# Side-chain swaps in an 87-residue minibinder against a DUF4375 domain-containing protein from *Neisseria*

The target was a DUF4375 domain-containing protein from *Neisseria*.

Target sequence: MTMRDVEGAIAEAVEAGRLNGMDGLNNWQRTVFLIAEAELLCDMGADFADDYAAEFLADGFAAAFRNIGAAEIADLFVDLAADMGNSENEQALAAAVSNRLGYDYRTVADYVFRCMDRPSERNE

Starting binder, the first parent: SSRRFRLIRYVLEDIASRYSVEEFVRRFETEEEGLVEELMEEAREFGVELSREEARELLSKYANHLERHPGLMELVLPLRRLRRRAR

Folding the sequences together gives this model.
């Protein structure tokens, strides 16, 4: 398995999530899809408090960022979920994601590589 | 509002699907006004009125988003073939 294979798998998971939603995604696929969604929302200046962002909060942004080791962003999502509508928390989160605080693309790729290299008995 | 952003996102993704990722970025860099008109026209079909300046800013943010994720940029062309077919 090469890094090119991992990059392809990431791209496929993101596109599948965007076309079909998360129902057909396994745990690592959902993780990378949610990271890509958070990045798009923040890069486009979307409001995390609206119905669209709230839907993805219920499906685990915090867990996704924690899975790749971006603990600071994960904690900011927890803070946002605990006090929805707090503009200070929203601004801190948007800035952190927009600046990729605590991760980069290699962080995501390494996570996926570890998940794909594991025995599949951990998948449901 | 969330509805407005979701409609704008849908329209942006629909426009991008008409081109390869390379063609979309190239058109934004060299034929920006054509993309601006496409976005304004299609958004209007969904009841979203965008000024020319708003449309340009949205396209700029979207193109920059695509460029900030090299893995997505390098692999997006194969992803166009994964779009769901009507059944």
């Amino acid at each position: 398995m090469t890094m090119r294979d991992v990059e392809g798998a990431i791209a496929e998971a993101v596109e599948a999530g965007r076309l079909n939603g998360m129902d057909g995604l396994n745990n690592w696929q959902r993780t990378v899809f949610l990271i890509a969604e958070a990045e798009l929302l923040c890069d486009m200046g979307a409001d995390f408090a609206d119905d669209y962002a709230a839907e993805f909060l219920a499906d685990g942004f915090a867990a996704a960022f924690r899975n790749i080791g971006a603990a600071e962003i994960a904690d900011l999502f927890v803070d946002l979920a605990a006090d929805m509508g707090n503009s200070e928390n929203e601004q801190a989160l948007a800035a952190a994601v927009s600046n990729r605080l605590g991760y980069d693309y290699r962080t995501v790729a390494d996570y996926v590589f570890r998940c794909m290299d594991r025995p599949s008995e951990r998948n449901e | 509002s969330s509805r407005r952003f979701r409609l704008i996102r849908y329209v942006l993704e629909d426009i991008a699907s008409r081109y390869s990722v390379e063609e979309f970025v190239r058109r934004f860099e060299t034929e920006e006004e054509g993309l601006v008109e496409e976005l304004m026209e299609e958004a209007r079909e969904f009841g979203v009125e965008l000024s020319r300046e708003e449309a340009r800013e949205l396209l700029s943010k979207y193109a920059n988003h695509l460029e900030r994720h090299p893995g997505l940029m390098e692999l997006v062309l194969p992803l166009r073939r994964l779009r769901r077919r009507a059944r």

The structures and the outcomes below were all computed by a predictive model; none was measured in an assay.

## R68Y/L82Y

The way I see it, R68Y/L82Y was a predicted loss for binding, and a plain one. In the parent, binder R68 on helix 4 formed a salt bridge with target D43 and its side chain hydrogen-bonded to the backbone of target S98. Y68 made no steady contact. L82, on helix 5, had only brushed target E15, and Y82 found nothing new. The binder also shifted on the target. A likely reason is that tyrosine has no positive charge to offer acidic D43. The parent was kept.

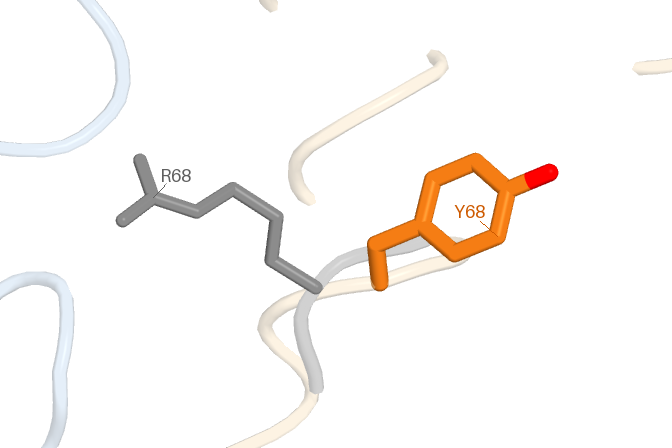
Close-up of the R68Y swap, with the old side chain in gray and the new one in orange; target residues are blue in these close-ups, but none lay near enough to be drawn here. Each close-up shows one of several predicted models, with close polar atoms joined by dashes; only those that persist from model to model count as bonds in the text.

## R9L/L72E/L79A

The predicted affinity of the R9L/L72E/L79A mutant, set against the parent, came out plainly ahead. On helix 1, R9 had bridged to target E37, hydrogen-bonded to Y52 and packed against L40, while lying near the like charge of R18. L9 gave all this up for packing on target M44. On helix 5, E72 gained a salt bridge with target R100 and packed against Y105, where L72 had touched nothing steadily. A79 lost the slight contacts of L79 with E12 and E15. The pairing of E72 with oppositely charged R100 probably helped, though the three swaps were not separated. All three passed into the new parent.

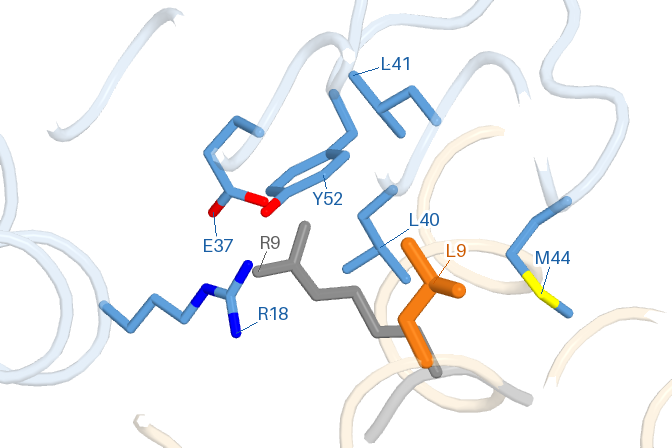
Close-up of the R9L swap, with target residues R18, E37, L40, L41, M44 and Y52.

## L9I/Y62L

Predicted affinity for the L9I/Y62L mutant went down by a large margin. I9 still packed on target M44, so the listed contacts do not show what that swap cost. At position 62 on helix 4, tyrosine had packed against target L40 and M44, whereas leucine kept only a faint touch on M44. Leucine lacks both the ring and the hydroxyl of tyrosine, which may explain part of the loss. The swaps came together, so neither can be blamed alone, and the parent stayed as it was.

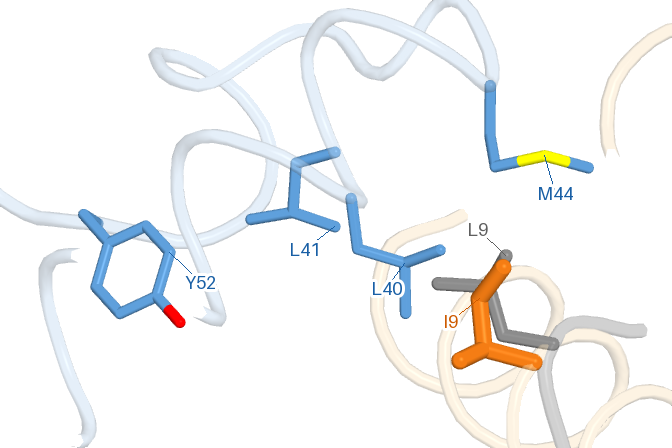
Close-up of the L9I swap, with target residues L40, L41, M44 and Y52.

## R6M/R81Y

Against the target, the R6M/R81Y mutant was predicted to perform far worse than the parent. R6, on helix 1, had packed on target Y52; M6 packed on target R18 instead. Position 81 on helix 5 had no steady target contact with either residue. The pose moved, and binder H69 lost its hydrogen bond to R100 while E72 lost its packing on Y105. Exchanging a charged side chain for an uncharged one beside R18 brought no ionic partner for that arginine, which may have left the new contact weak. Neither swap was carried forward.

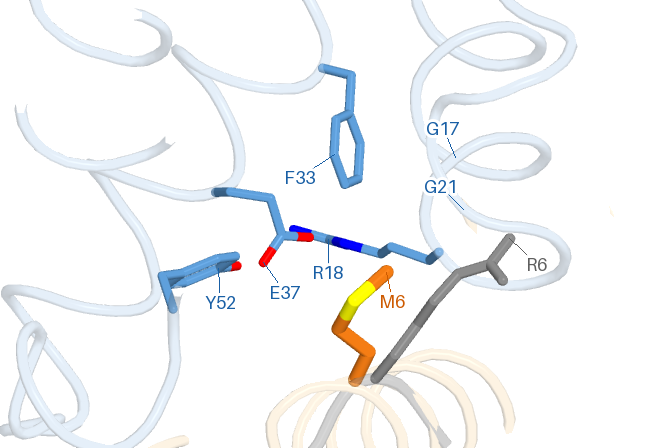
Close-up of the R6M swap, the old binder laid onto the new pose, with target residues G17, R18, G21, F33, E37 and Y52.

## H65R/R68F/E74D

The effect of H65R/R68F/E74D on predicted binding was strongly unfavorable. On helix 4, R65 kept the packing on target L40 and D43, and added a salt bridge with D43 and a side-chain hydrogen bond to the backbone of E39. Its neighbor F68 packed on S98 and N99 but lost the salt bridge of R68 with D43. On helix 5, D74 bridged to target R100, while E74 had packed on E7, I10 and A11 and hydrogen-bonded to Y105. The loss of positive charge at 68 probably hurt, as tyrosine there had also lacked it, but three swaps were mixed. The parent remained.

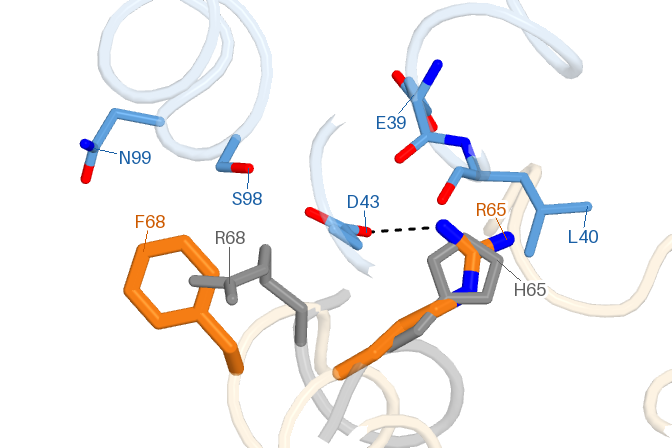
Close-up of the H65R and R68F swaps, with target residues E39, L40, D43, S98 and N99.

## R68K/R80H

The way I see it, R68K/R80H was a predicted gain for binding, and a plain one. K68 kept the salt bridge with target D43, and its side chain hydrogen-bonded to the backbone of S98. On helix 5, R80 had made no steady contact; H80 hydrogen-bonded to target E15 through both its side chain and its backbone. Lysine probably suited position 68 because it preserved the positive charge facing D43. The two swaps were not tested apart, so the gain belongs to the pair. Both entered the parent.

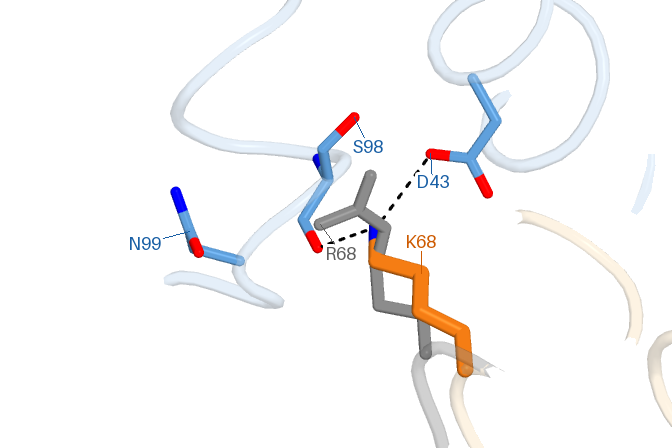
Close-up of the R68K swap, with target residues D43, S98 and N99.

## F46Y/K61R

The predicted affinity of the F46Y/K61R mutant, set against the parent, came out about even. Position 46, on helix 3, touched the target steadily with neither residue. On helix 4, both K61 and R61 packed on target M44, and the arginine side chain added a hydrogen bond to the backbone of D43. That extra bond brought no visible benefit. Both side chains are long and positively charged, which may be why the exchange mattered so little. The parent was left unchanged, with F46 and K61 in place.

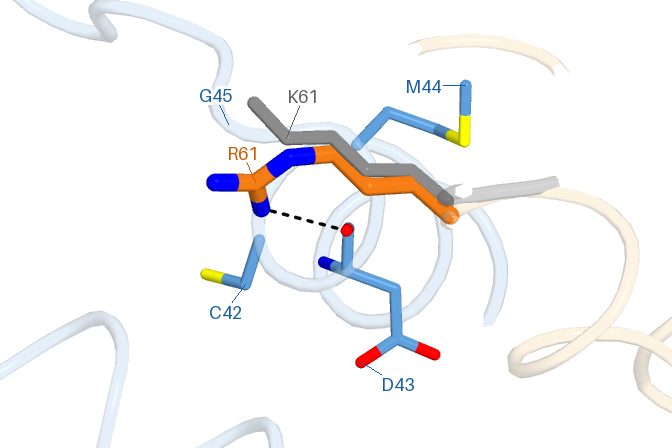
Close-up of the K61R swap, with target residues C42, D43, M44 and G45.

## L9I/K68Q/H80F

Predicted affinity for the L9I/K68Q/H80F mutant went down sharply. The model did not settle on a reliable placement for this binder, so no new contacts can be read from it. In the parent, L9 had packed on target M44, K68 had bridged to D43 and hydrogen-bonded to the backbone of S98, and H80 had hydrogen-bonded to E15. Glutamine is polar but uncharged, so it could not have replaced the salt bridge to D43, a plausible part of the loss. The parent was retained.

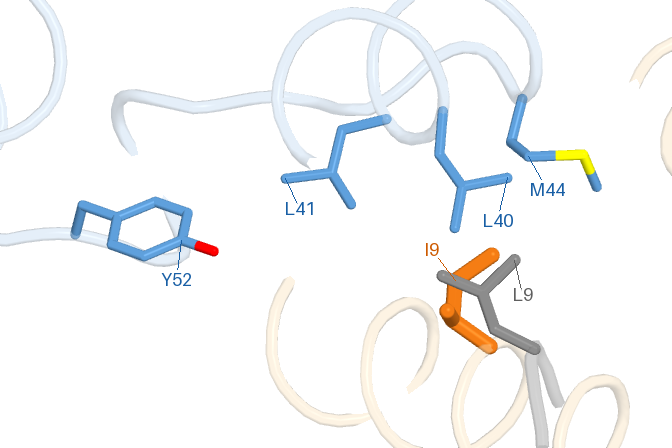
Close-up of the L9I swap, with target residues L40, L41, M44 and Y52.

## H69E/L77E

Against the target, the H69E/L77E mutant was predicted to perform worse than the parent, by a plain margin. H69, in the loop after helix 4, had hydrogen-bonded to target R100 and packed on it; E69 scarcely reached it. On helix 5, L77 had only grazed target R18, and E77 made no steady contact. The pose shifted, and E72 lost its salt bridge with R100, while K68 came near that same arginine. Losing the opposite-charge pairing of E72 and R100 probably weakened the interface. The parent kept H69 and L77.

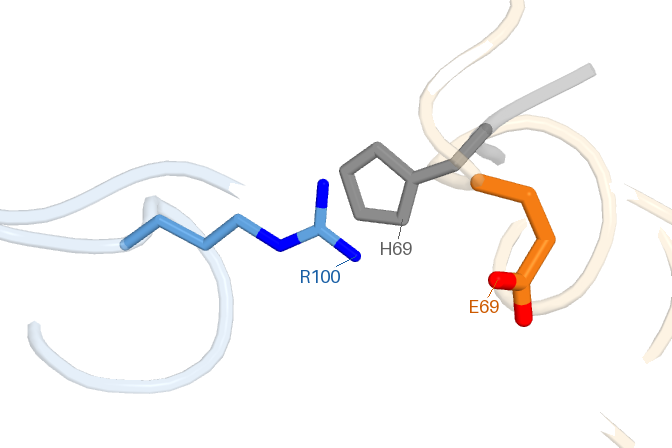
Close-up of the H69E swap, with target residue R100.

## L9F/H69I

The effect of L9F/H69I on predicted binding was strongly unfavorable. F9 packed on target L40 as well as M44, more than L9 had managed, so its own contacts do not account for the loss. I69 had no steady contact, where H69 had hydrogen-bonded to target R100 and packed on it. The pose shifted, and E72 lost both its salt bridge with R100 and its packing on Y105. Isoleucine has no polar side-chain group to hydrogen-bond with R100, which probably contributed. The parent stood.

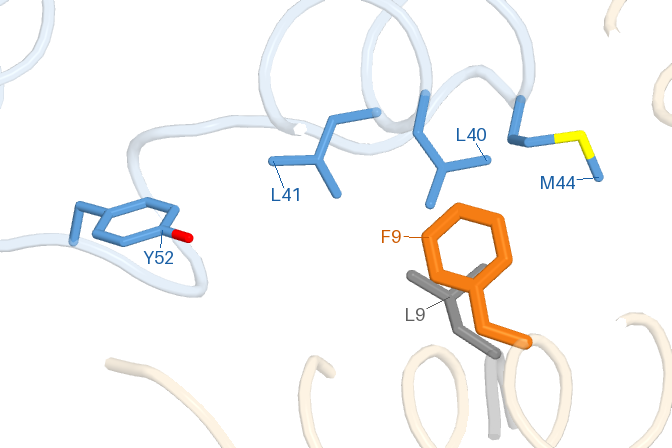
Close-up of the L9F swap, with target residues L40, L41, M44 and Y52.

## F5L/E13Q/K61Y

The way I see it, F5L/E13Q/K61Y was a large predicted loss for binding. On helix 1, F5 had packed on target L41, A46 and Y52, but L5 kept only Y52. Q13 hydrogen-bonded to target R18, which E13 had merely grazed, and Y61 still packed on M44. The pose shifted, and both L9 and L58 came off M44. Leucine is smaller than phenylalanine and probably covered less of the hydrophobic surface, though three swaps were in play. None was carried forward.

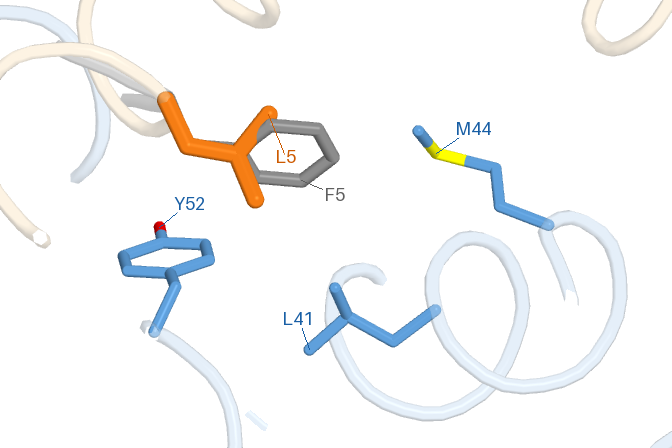
Close-up of the F5L swap, the old binder laid onto the new pose, with target residues L41, M44 and Y52.

## L75F/V76M

The predicted affinity of the L75F/V76M mutant, set against the parent, came out plainly behind. Both positions lie on helix 5. F75 held on to target I10 and Y105 and added E7, but lost V108. V76 had hydrogen-bonded to target R18 through its backbone; M76 packed on I35 and A36 instead. Several contacts were thus exchanged rather than simply lost, and they do not clearly explain the result. Both new side chains are larger, so a poorer fit is possible. The parent kept L75 and V76.

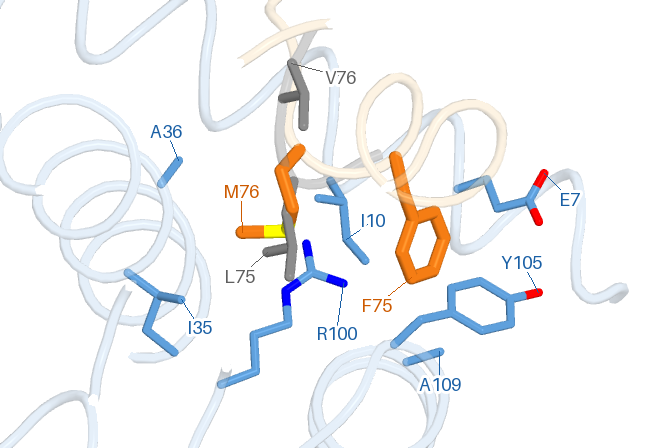
Close-up of the L75F and V76M swaps, the old binder laid onto the new pose, with target residues E7, I10, I35, A36, R100, Y105 and A109.

## L9M/Y62F/E72V

Predicted affinity for the L9M/Y62F/E72V mutant went down by a large margin. M9 packed on target M44 and added L40, and F62 kept the packing of Y62 on both residues. V72 was different: it only grazed target E39, where E72 had bridged to R100 and packed on Y105. The pose shifted too. Valine carries no charge to pair with R100, which is a likely contributor, though the trial did not isolate it. The parent was unchanged.

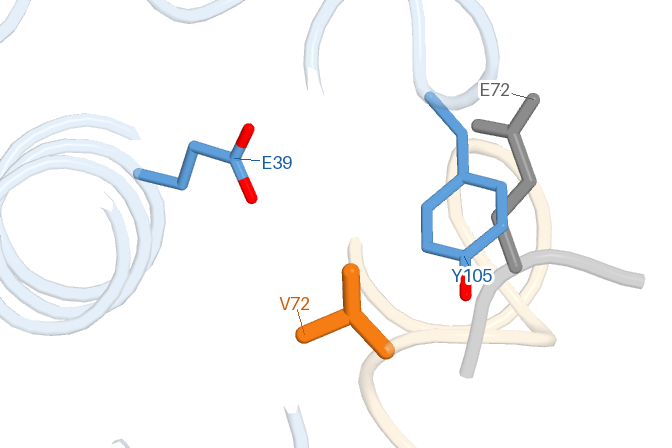
Close-up of the E72V swap, the old binder laid onto the new pose, with target residues E39 and Y105.

## F5Y/E13Y

Against the target, the F5Y/E13Y mutant was predicted to perform far worse than the parent. Y5 still packed on target L41 but lost A46 and Y52. Y13 packed on R18 and L40, a firmer contact than E13 had made, and L9 lost its packing on M44. Tyrosine keeps the aromatic ring of phenylalanine but adds a polar hydroxyl, which may have suited this largely hydrophobic spot poorly. The swap at 13 could also have contributed. Both were left behind.

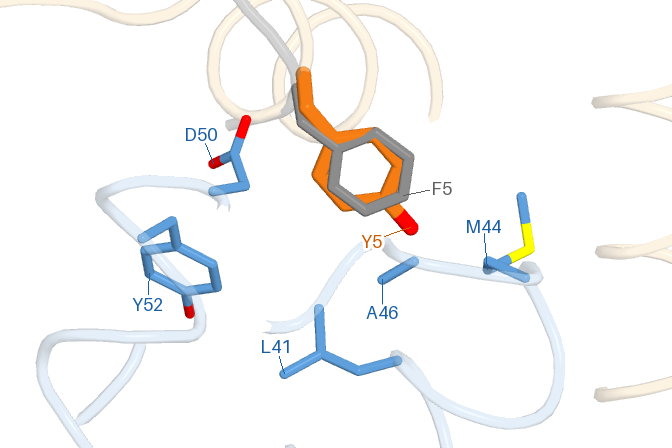
Close-up of the F5Y swap, with target residues L41, M44, A46, D50 and Y52.

## F5L/H65M

The effect of F5L/H65M on predicted binding was strongly unfavorable. L5 packed only on target A46, losing L41 and Y52. On helix 4, M65 kept the packing of H65 on L40 and D43 but not its hydrogen bond to D43. Elsewhere, Y62 lost L40 and E72 lost its salt bridge with R100. The smaller leucine again covered less than phenylalanine, probably part of the cost, although H65M came with it. The parent retained F5 and H65.

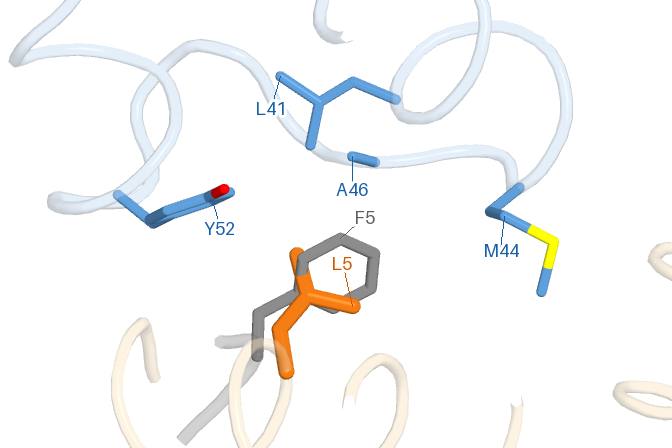
Close-up of the F5L swap, with target residues L41, M44, A46 and Y52.

## P78L/R83L

The way I see it, P78L/R83L was a predicted gain for binding, and a plain one. Both positions lie on helix 5. P78 had packed on target E15, whereas L78 made no steady contact. R83 gave up a salt bridge with E12, and L83 packed on E15 and A16 instead. Y10 also came to pack on target L19, and L75 on E7. Hydrophobic leucine is a natural partner for A16, which may have outweighed the lost salt bridge, but the two swaps were not separated. Both joined the parent.

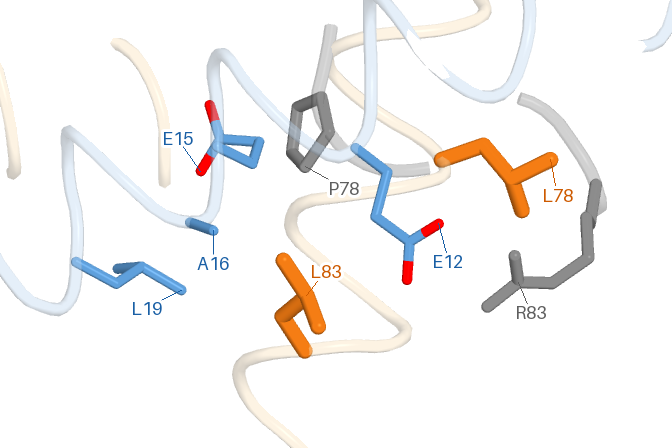
Close-up of the R83L and P78L swaps, the old binder laid onto the new pose, with target residues E12, E15, A16 and L19.

## E72R/R87Q

The predicted affinity of the E72R/R87Q mutant, set against the parent, came out far behind. R72 still packed on target Y105 and formed a salt bridge with E39, but the bridge from E72 to R100 was gone. R87, in the C-terminal loop, had packed on target L19, and Q87 made no steady contact. Two arginines repel each other, so R72 was probably a poor neighbor for R100, even with E39 as a new partner. The parent was not replaced.

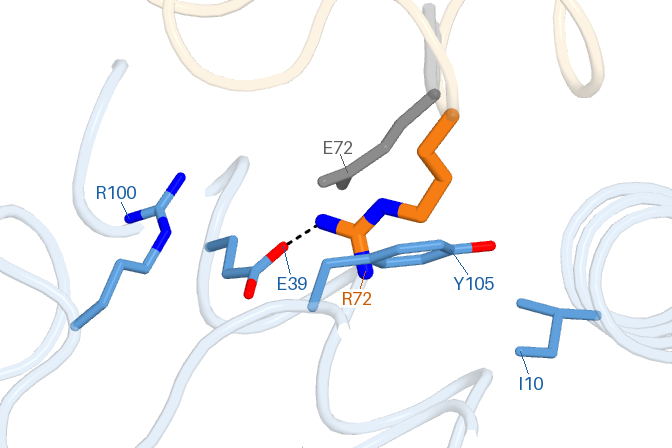
Close-up of the E72R swap, with target residues I10, E39, R100 and Y105.

## The final design

The best design overall was the parent left by P78L/R83L, which also carried R9L/L72E/L79A and R68K/R80H. It was predicted to bind far better than the starting binder, and its modelled interface was confident.

Final binder sequence: SSRRFRLILYVLEDIASRYSVEEFVRRFETEEEGLVEELMEEAREFGVELSREEARELLSKYANHLEKHPGEMELVLLAHRLLRRAR

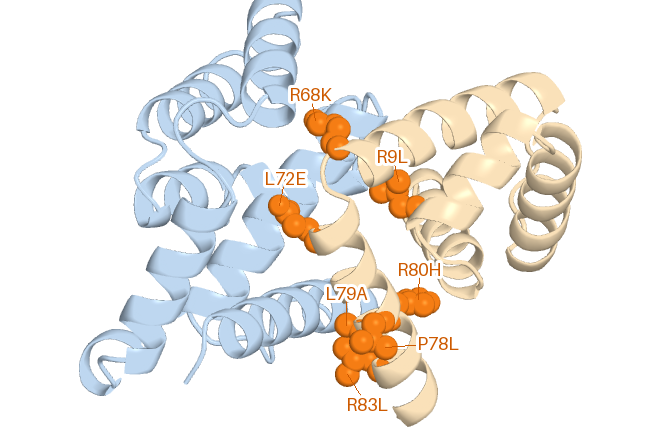
The whole final complex, with the target in pale blue, the binder in pale orange, and the side chains that differ from the start shown as orange spheres.

## What this target wants from a binder

The predictions favor a hydrophobic patch facing target L40, L41, M44, A46 and Y52. Binder F5, L9 and Y62 carried much of it. Every replacement tried at these three positions came with a large predicted loss, though always alongside other swaps. Phenylalanine looked best at 5, leucine at 9 and tyrosine at 62, and added contacts alone did not rescue the alternatives at 9.

Around that patch, charge and polarity appeared to matter. Position 68 favored a positive side chain facing D43: lysine fared well, while tyrosine, phenylalanine and glutamine all appeared in losing mutants. Position 72 favored a negative one facing R100, with valine and arginine both in large losses. Histidine seemed the safer choice at 65, near D43, and at 69, near R100. At 61, lysine and arginine looked interchangeable.

Along helix 5, the predictions favored H80 beside E15 and L83 against E15 and A16, each credited only together with its partner swap. Larger residues at 75 and 76 are best avoided as a pair. The designs to be wary of are those that strip the charge from 68 or 72, shrink F5, or trade H69 for a residue that loses R100.